# A nanobody against Heliorestis FlgN: substitutions at the interface

Target, the putative flagellar protein FlgN from Heliorestis (possibly one domain of it): MMKNFEIAPSIASEQGNAREDLFKRLQSVMKMQCQIFKGLSSLAKSKEKALVEANIQEIKKLTEAENMLITQSGQVESLRQKVTEELLLHLGASTEQQQTVSEMLPYLPEPWRPQLLELVEDLQNSIDLLCKQNETNSQLIHQSLEFCQHFHELLRDVGDEEFTYSPHQSPRNAPVESSRRANIFNKKI

Starting nanobody, 119 residues: QVKLQESGGGLVQPGESLTLSCAVSVRILRNASMGWYRQAPGKQREMVASILSDGVTIYLDSVKGRFTVSRDNTKNTVKLQMNSLKPEDTAIYYCNAQRLSGGEFHLYWGQGTQVTVSS

Here is the predicted structure of the unmutated complex.
Amino acid sequence: MMKNFEIAPSIASEQGNAREDLFKRLQSVMKMQCQIFKGLSSLAKSKEKALVEANIQEIKKLTEAENMLITQSGQVESLRQKVTEELLLHLGASTEQQQTVSEMLPYLPEPWRPQLLELVEDLQNSIDLLCKQNETNSQLIHQSLEFCQHFHELLRDVGDEEFTYSPHQSPRNAPVESSRRANIFNKKI
Amino acid sequence: QVKLQESGGGLVQPGESLTLSCAVSVRILRNASMGWYRQAPGKQREMVASILSDGVTIYLDSVKGRFTVSRDNTKNTVKLQMNSLKPEDTAIYYCNAQRLSGGEFHLYWGQGTQVTVSS
């Protein structure tokens, strides 16, 4: 009984193996992207706690780890783009028209499409979580910067013992240009 | 405490092979990924190869087909087989572990091992 035996030309088998290898590489790269985004989300959550507690050493440590993952993310994304482009060429698709995963899906044979969709969903969820956590941290950082700017404004002329005062001007808000004043505030920070 | 110790670096001629090994002092948990990174003088550290907890591997494009990463969870080791070495592969190679456990991300590095491919 012959069961699904294929007698394919050697060249056709090599094209099929190349496509499968490229798809496996794409899957691997996307799994790594998900792991990186989940790691970044975890670091961002730890950073939220450190920001609330004003734990400067922890913030510095977490930022260094984030920078390493961001660099890794760029390297992995570059690989994803190369693998995607090569896979699309092997599938006979235009790389200029398929800029999103959704646009690529019609060119994928079974069973690759549901496998890719699962990875896309995981990746999307990981990115959404990171973006949400980063928005919270950005708000905390912005509030801290506003607080620092407020106190620099209140204390601007104290260290110089010299206040420039114009009794009839609302402070026209001359910018603070003295590096000597900035030195006082830099030491406090 | 998790410690990573690399071995197997050295000086070789172009086209030769080296096997780097990384011993991990504590059992690696299921959700850890392991990898090899390298840093050439004056350059930033870059990922060379990674192996995820489910066995999936990722390679830098310039080393694919020449380098092979593998892990043995029973022996707590990760290996990097480097074939057809080129002068461009000269760098300090670092073993790396990345683990997400209990919502906390952990990042561990080895001290590095020098690989020099003479020109």

The site is a helical surface of the target. At the start, binder CDR2 lies over target Ser28, Met32 and Leu79, while CDR3 reaches target Lys38, Gly39, Ser42, Leu43, Met68 and Leu69. Binder Ser33 hydrogen-bonds to target Gln35, binder Tyr37 and Gln98 to target Gln72, and the backbone of binder Met47 to target Gln75.

All structures and binding effects described here are computed, not measured. Numbering is sequential along each chain and follows no antibody scheme. Substitutions are always in the binder, and each variant is compared with the parent sequence, the best design up to that point.

## 1. p.Leu100Ile and p.Glu104Ile

The variant with p.Leu100Ile and p.Glu104Ile is predicted to bind more tightly and becomes the parent sequence. Binder Ile100 rests against target Lys38 as leucine did, and position 104 still only grazes target Ser42. These CDR3 contacts do not explain the gain, and neither substitution can be credited alone.

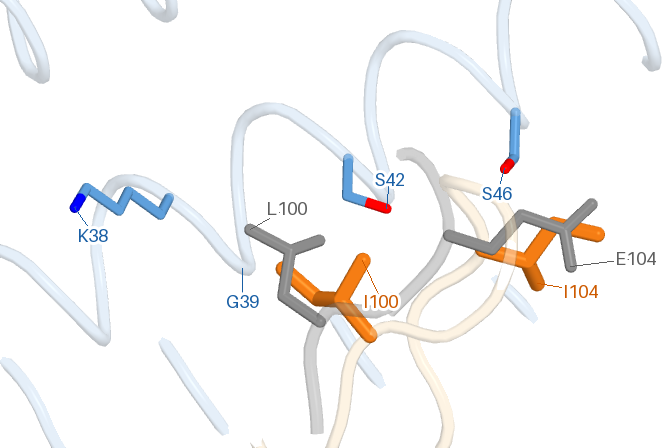
Binder p.Leu100Ile and p.Glu104Ile near target Lys38 and Ser42, with old side chains gray, new ones orange and target residues blue. Dashes in these pictures mark polar contacts in a single prediction; a bond that most other predictions lack is treated as absent in the text.

## 2. p.Ser50Glu, p.Tyr59Thr and p.Gln98Leu

Together, p.Ser50Glu, p.Tyr59Thr and p.Gln98Leu are computed to be strongly unfavorable, and no reliable binding geometry emerges. In the parent sequence, binder Ser50 and Tyr59 only brush target Met32 and Leu79, respectively, while binder Gln98 hydrogen-bonds to target Gln72. Leucine cannot supply that bond, and glutamate puts a charge near a nonpolar methionine. Either could contribute.

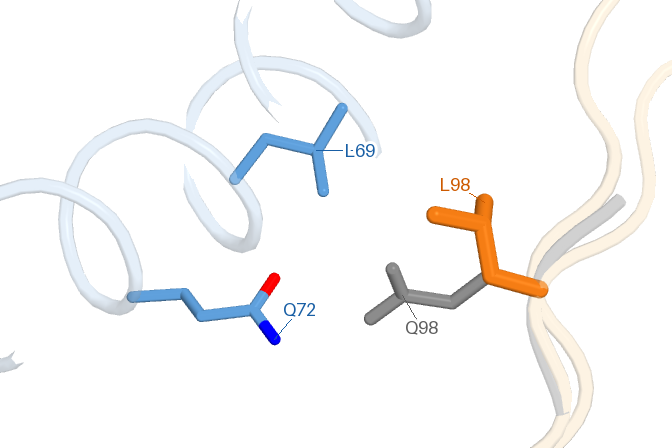
Binder p.Gln98Leu near target Leu69 and Gln72, with the variant laid onto the parent sequence's pose.

## 3. p.Thr57Asn, p.Gly103Leu and p.Phe105Leu

The combination of p.Thr57Asn, p.Gly103Leu and p.Phe105Leu comes out far behind in the prediction, with its placement uncertain. Binder Thr57 has no consistent target contact to lose. Binder Gly103 and Phe105, however, both make backbone hydrogen bonds to target Ser42, and the ring covers target Gly39, Leu43 and Leu69. Restricting the glycine's flexibility or removing the ring may unsettle CDR3.

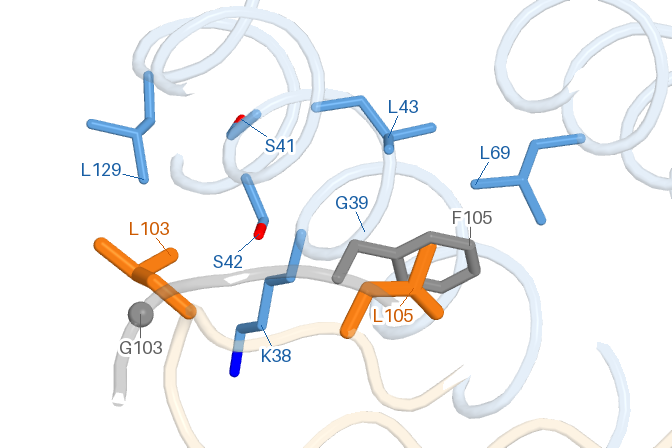
Binder p.Phe105Leu and p.Gly103Leu near target Gly39, Ser42, Leu43 and Leu69.

## 4. p.Ile58Val and p.Phe105Ile

With p.Ile58Val and p.Phe105Ile, the nanobody is predicted to bind more weakly. Binder Val58 keeps target Ser28 and exchanges Met32 for Val29. Binder Ile105 lies against target Gly39, Ser42 and Leu43 and retains the backbone bond, but no longer reaches Leu69. Binder Leu107 also loses target Ala65. A branched aliphatic side chain may span this patch less well than a ring.

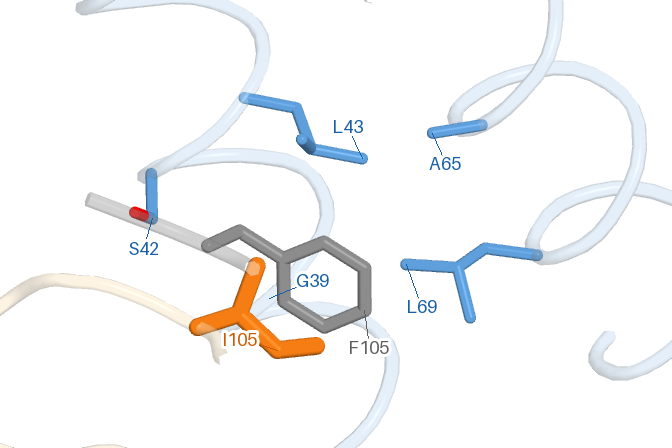
Binder p.Phe105Ile among target Gly39, Ser42, Leu43, Ala65 and Leu69.

## 5. p.Ile100Leu, p.Gly103Pro and p.Phe105Glu

Introducing p.Ile100Leu, p.Gly103Pro and p.Phe105Glu is computed to be highly unfavorable and leaves no dependable model of the complex. Leucine at binder position 100 contacts target Lys38 in the starting design, so it seems the mildest change. Proline constrains a backbone that bonds to target Ser42, and glutamate offers a charge to the nonpolar patch around target Leu43 and Leu69.

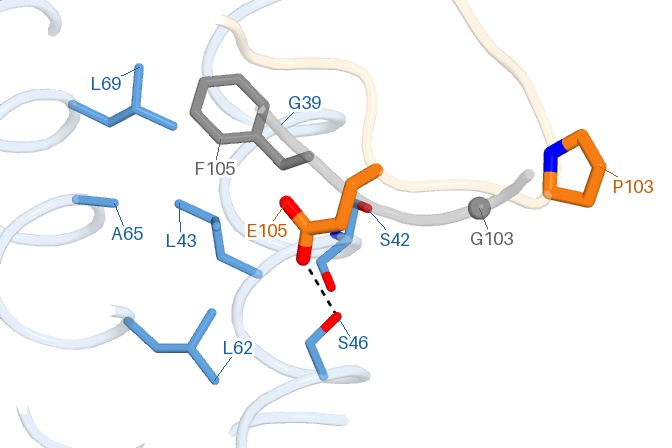
Binder p.Phe105Glu and p.Gly103Pro near target Gly39, Ser42, Leu43 and Leu69.

## 6. p.Ile58Val

On its own, p.Ile58Val comes out far ahead in the prediction and is carried forward. Binder Val58 keeps target Ser28 and Met32 and adds Val29, while binder Met47 also settles against Met32. Removing one carbon apparently lets the surfaces fit more closely, even though binder Phe105 loses its backbone bond to target Ser42. This variant differs from variant 4 only at position 105, which points to Ile105 as the liability there.

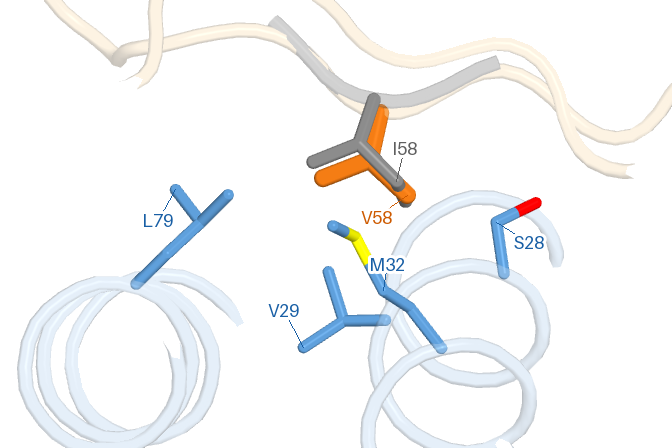
Binder p.Ile58Val beside target Ser28, Val29, Met32 and Leu79.

## 7. p.Leu52Glu and p.Ile100Gln

The pair p.Leu52Glu and p.Ile100Gln is predicted to bind much more weakly. Binder Leu52 lies against target Lys31 and Met32, whereas glutamate only skims Ser28 and Met32. Binder Gln100 largely gives up target Lys38. The nanobody shifts, and despite some new packing elsewhere, binder Ser33 loses its hydrogen bond to target Gln35. Both substitutions appear to surrender nonpolar contact without gaining a polar partner.

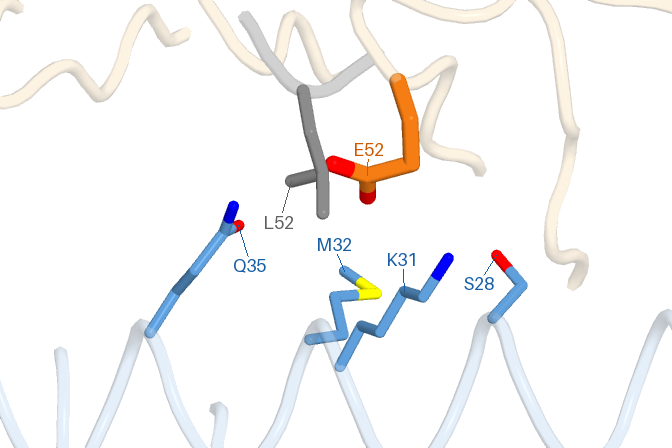
Binder p.Leu52Glu near target Ser28, Lys31, Met32 and Gln35.

## 8. p.Gln98Met and p.Gly103Asn

The variant carrying p.Gln98Met and p.Gly103Asn falls far behind in the prediction and cannot be placed with confidence. Methionine lacks the amide with which binder Gln98 bonds to target Gln72. Binder Gly103 now has only marginal contact with target Ser42, so any cost of asparagine may lie in loop shape. The two effects cannot be separated.

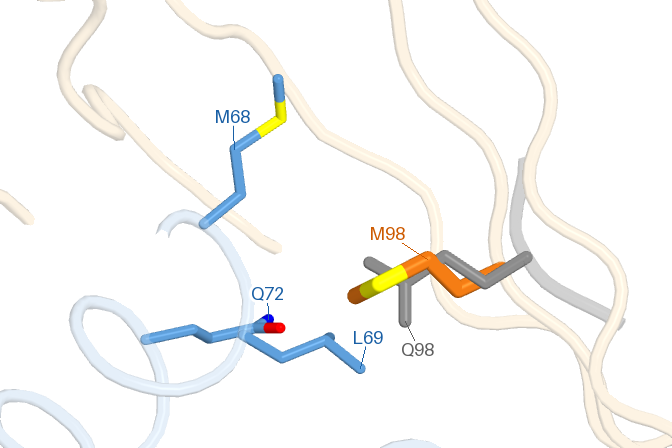
Binder p.Gln98Met near target Met68, Leu69 and Gln72.

## 9. p.Leu52Asp

The single substitution p.Leu52Asp is computed to be strongly unfavorable. Binder Asp52 abandons leucine's contacts with target Lys31 and Met32 and merely grazes Ser28. As the nanobody moves, binder Ser33 loses target Gln35, binder Ser50 loses target Met32, and binder Val58 loses target Ser28. In this background the carboxylate forms no salt bridge, so it probably has nothing to offset the lost packing.

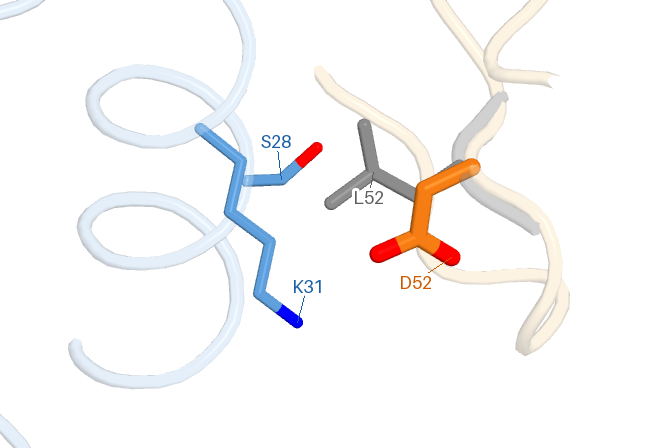
Binder p.Leu52Asp near target Ser28 and Lys31, with the parent sequence laid onto the new pose.

## 10. p.Ser50Pro and p.Phe105Asp

Combining p.Ser50Pro with p.Phe105Asp gives a variant predicted to bind far more weakly. Binder Pro50 still meets target Met32, but binder Asp105 makes no lasting target contact, vacating Gly39, Leu43 and Leu69. Binder Met47 trades target Met32 for Val76, and binder Tyr37 leaves target Met68. The uncovered nonpolar patch is a likely cause, although proline could also distort its strand.

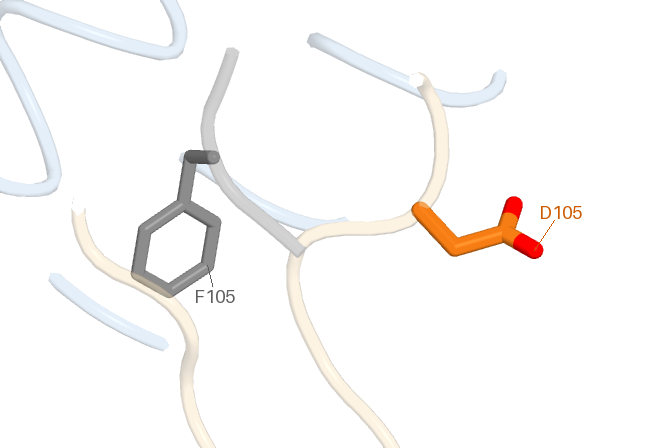
Binder p.Phe105Asp, with the parent sequence laid onto the new pose and no target residue close enough to draw.

## 11. p.Leu52His, p.Thr57His and p.Phe105Tyr

The set p.Leu52His, p.Thr57His and p.Phe105Tyr comes out far behind in the prediction. Binder His52 keeps target Met32 but loses Lys31, and binder His57 only brushes target Arg25 and Leu79. Binder Tyr105 preserves phenylalanine's contacts and regains the backbone bond to target Ser42. The nanobody nevertheless shifts, breaking the hydrogen bonds from binder Ser33 to target Gln35 and binder Tyr37 to target Gln72. The CDR2 histidines look the likelier cause.

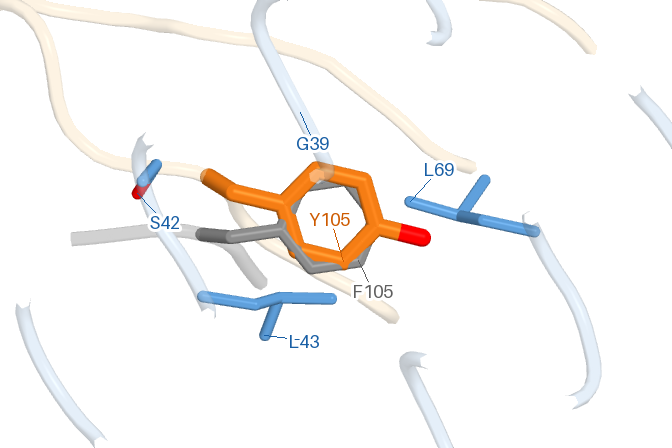
Binder p.Phe105Tyr among target Gly39, Ser42, Leu43 and Leu69.

## 12. p.Tyr59Phe, p.Gly103Ala and p.Phe105His

Taken together, p.Tyr59Phe, p.Gly103Ala and p.Phe105His are computed to be very unfavorable, and the binding geometry is unresolved. Binder positions 59 and 103 make only glancing contact with target Leu79 and Ser42, respectively. Histidine keeps a ring at 105, but a smaller, more polar one that may suit target Leu43 and Leu69 poorly. Alanine could also restrict the loop.

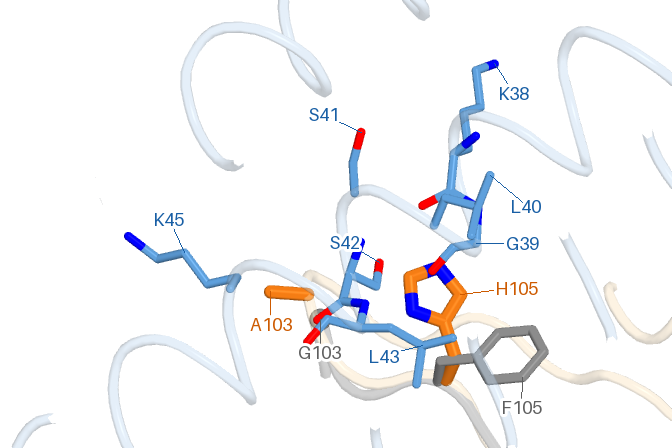
Binder p.Phe105His and p.Gly103Ala near target Gly39, Ser42 and Leu43, with the variant laid onto the parent sequence's pose.

## 13. p.Ser33Asn, p.Leu52Asp and p.Val56Asp

The variant with p.Ser33Asn, p.Leu52Asp and p.Val56Asp is predicted to bind more tightly and becomes the parent sequence. Binder Asn33 maintains the hydrogen bond to target Gln35, and binder Asp52 adds its own. Binder Asp52, Asp56 and the unchanged Asp54 all form salt bridges with target Lys31. In exchange, position 52 gives up its packing against target Met32, position 56 against Ser28, and binder Met47 against Gln75.

The contrast with variant 9 shows that Asp52 depends on its neighbors. Asn33, Asp56 or both may hold CDR2 where its carboxylates can gather around the lysine.

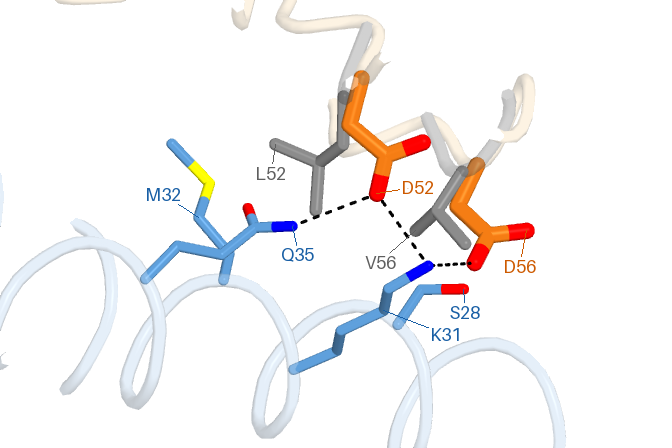
Binder p.Leu52Asp and p.Val56Asp near target Ser28, Lys31, Met32 and Gln35.

## 14. p.Ser50Arg and p.Asp52Tyr

With p.Ser50Arg and p.Asp52Tyr, the design drops far behind in the prediction and finds no trustworthy placement. Arginine puts a long, charged side chain where the small binder Ser50 meets target Met32. Tyrosine removes the carboxylate that engages target Lys31 and Gln35. Crowding and lost charge pairing are both plausible explanations.

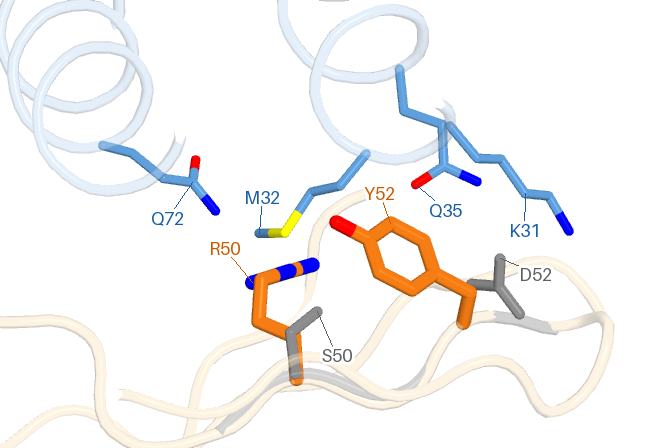
Binder p.Asp52Tyr and p.Ser50Arg near target Lys31, Met32 and Gln35, with the variant laid onto the parent sequence's pose.

## 15. p.Phe105Tyr

Alone, p.Phe105Tyr is computed to be about neutral, and the parent sequence keeps phenylalanine. Binder Tyr105 covers the same target Gly39, Leu43 and Leu69, and binder Met47 recovers its packing against target Gln75. The patch seems to tolerate the hydroxyl without rewarding it. This supports suspicion of the histidines in variant 11, although the background differs.

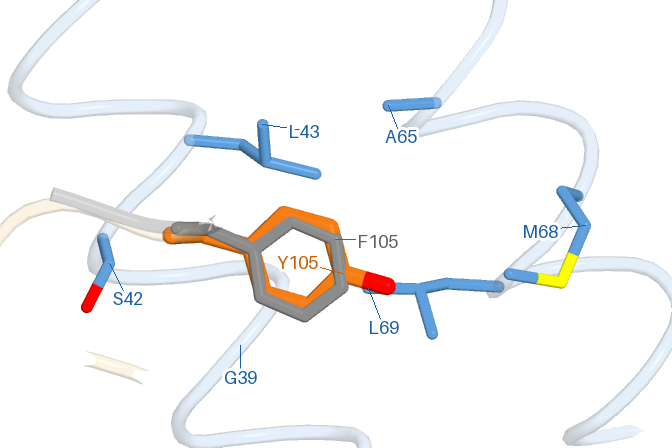
Binder p.Phe105Tyr beside target Gly39, Leu43, Met68 and Leu69.

## 16. p.Asp56Val and p.Ile100Leu

Restoring starting residues through p.Asp56Val and p.Ile100Leu yields much weaker predicted binding. Binder Leu100 still contacts target Lys38. Binder Val56 returns to target Ser28, and the salt bridges to target Lys31 disappear from both position 56 and the unchanged Asp52. Binder Ser50 also loses target Met32, and binder Tyr37 loses target Met68. This suggests that Asp56 supports Asp52, though the effect of Leu100 is not isolated.

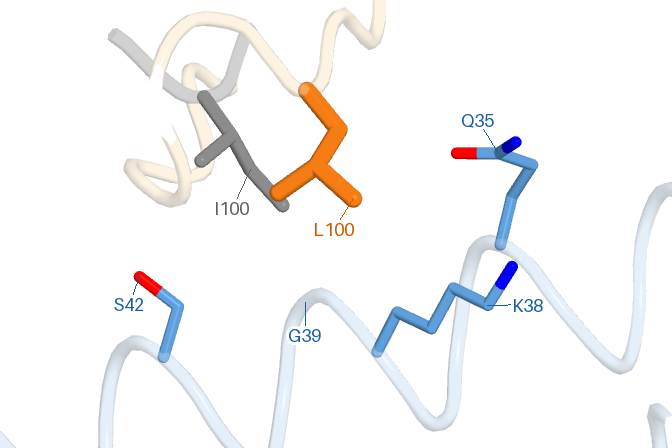
Binder p.Ile100Leu near target Gln35, Lys38, Gly39 and Ser42.

## 17. p.Asp52Val and p.Gln98Tyr

The substitutions p.Asp52Val and p.Gln98Tyr are together computed to be unfavorable. Binder Val52 replaces the polar bonds to target Lys31 and Gln35 with nonpolar contact to Lys31 and Met32. Binder Tyr98 keeps a hydrogen bond to target Gln72 and reaches Leu69, while binder Tyr37 loses target Met68. The added packing apparently fails to repay these losses, but neither substitution is tested alone.

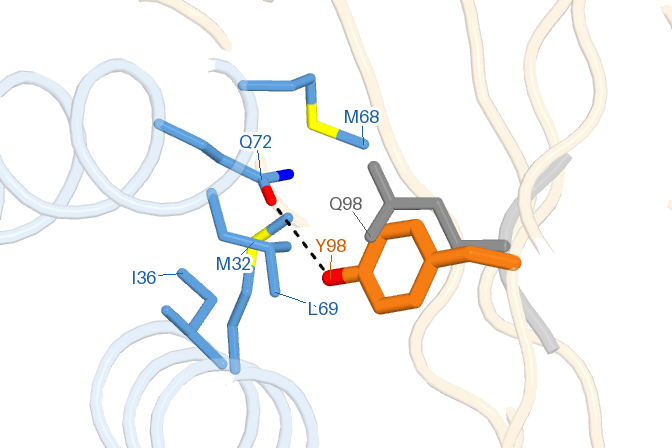
Binder p.Gln98Tyr near target Met68, Leu69 and Gln72.

## 18. p.Val58Phe

The variant with p.Val58Phe is predicted to bind far more weakly. Binder Phe58 touches the same target Ser28, Val29 and Met32 as valine, but binder Ser50 loses target Met32 and binder Asp52 loses its hydrogen bond to target Gln35. The ring probably props CDR2 away from the surface, consistent with valine also outperforming the larger isoleucine.

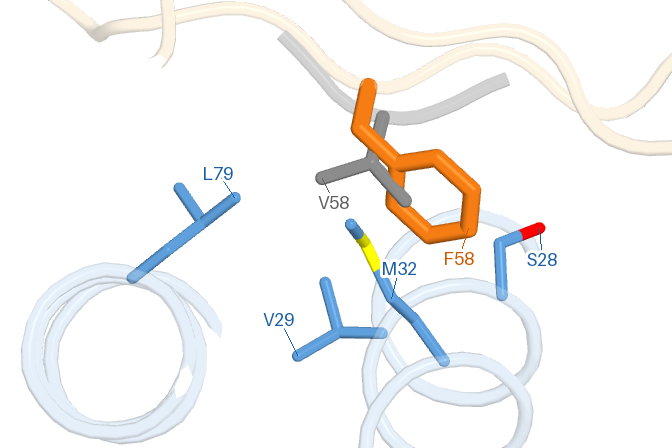
Binder p.Val58Phe beside target Ser28, Val29, Met32 and Leu79.

## The resulting design

Variant 13 is the best overall and comes out far ahead of the starting nanobody in the prediction, with a confidently modelled interface. It carries p.Ser33Asn, p.Leu52Asp, p.Val56Asp, p.Ile58Val, p.Leu100Ile and p.Glu104Ile.

Final sequence: QVKLQESGGGLVQPGESLTLSCAVSVRILRNANMGWYRQAPGKQREMVASIDSDGDTVYLDSVKGRFTVSRDNTKNTVKLQMNSLKPEDTAIYYCNAQRISGGIFHLYWGQGTQVTVSS

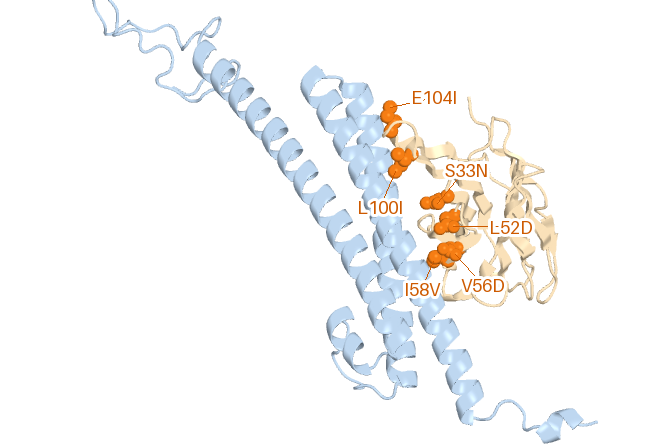
The whole final complex, with the target pale blue, the binder pale orange and side chains that differ from the start as orange spheres.

## What this target wants from a binder

The predictions favor a small nonpolar side chain at binder position 58, with valine fitting target Ser28, Val29 and Met32 better than isoleucine or phenylalanine. At 105 they favor phenylalanine or tyrosine across target Gly39, Leu43 and Leu69. Nearby, binder Ile100 rests against target Lys38, and binder Tyr37, Leu107 and Trp109 cover target Met68.

Around target Lys31, they favor an acidic cluster of binder Asp52, Asp54 and Asp56, accompanied by Asn33 bonding to target Gln35. These belong together, since Asp52 introduced alone is strongly unfavorable in the prediction. The best design also keeps hydrogen bonds from binder Tyr37 and Gln98 to target Gln72, and a salt bridge from binder Asp61 to target Arg25, despite the like charge of binder Lys64 nearby.

The predictions argue against bulk at 58, a partial acidic cluster, and aliphatic or charged residues at 105. They also lean against replacing binder Ser50 or Gly103, or removing hydrogen-bonding ability at 98, although those changes are only ever tested in combination with others.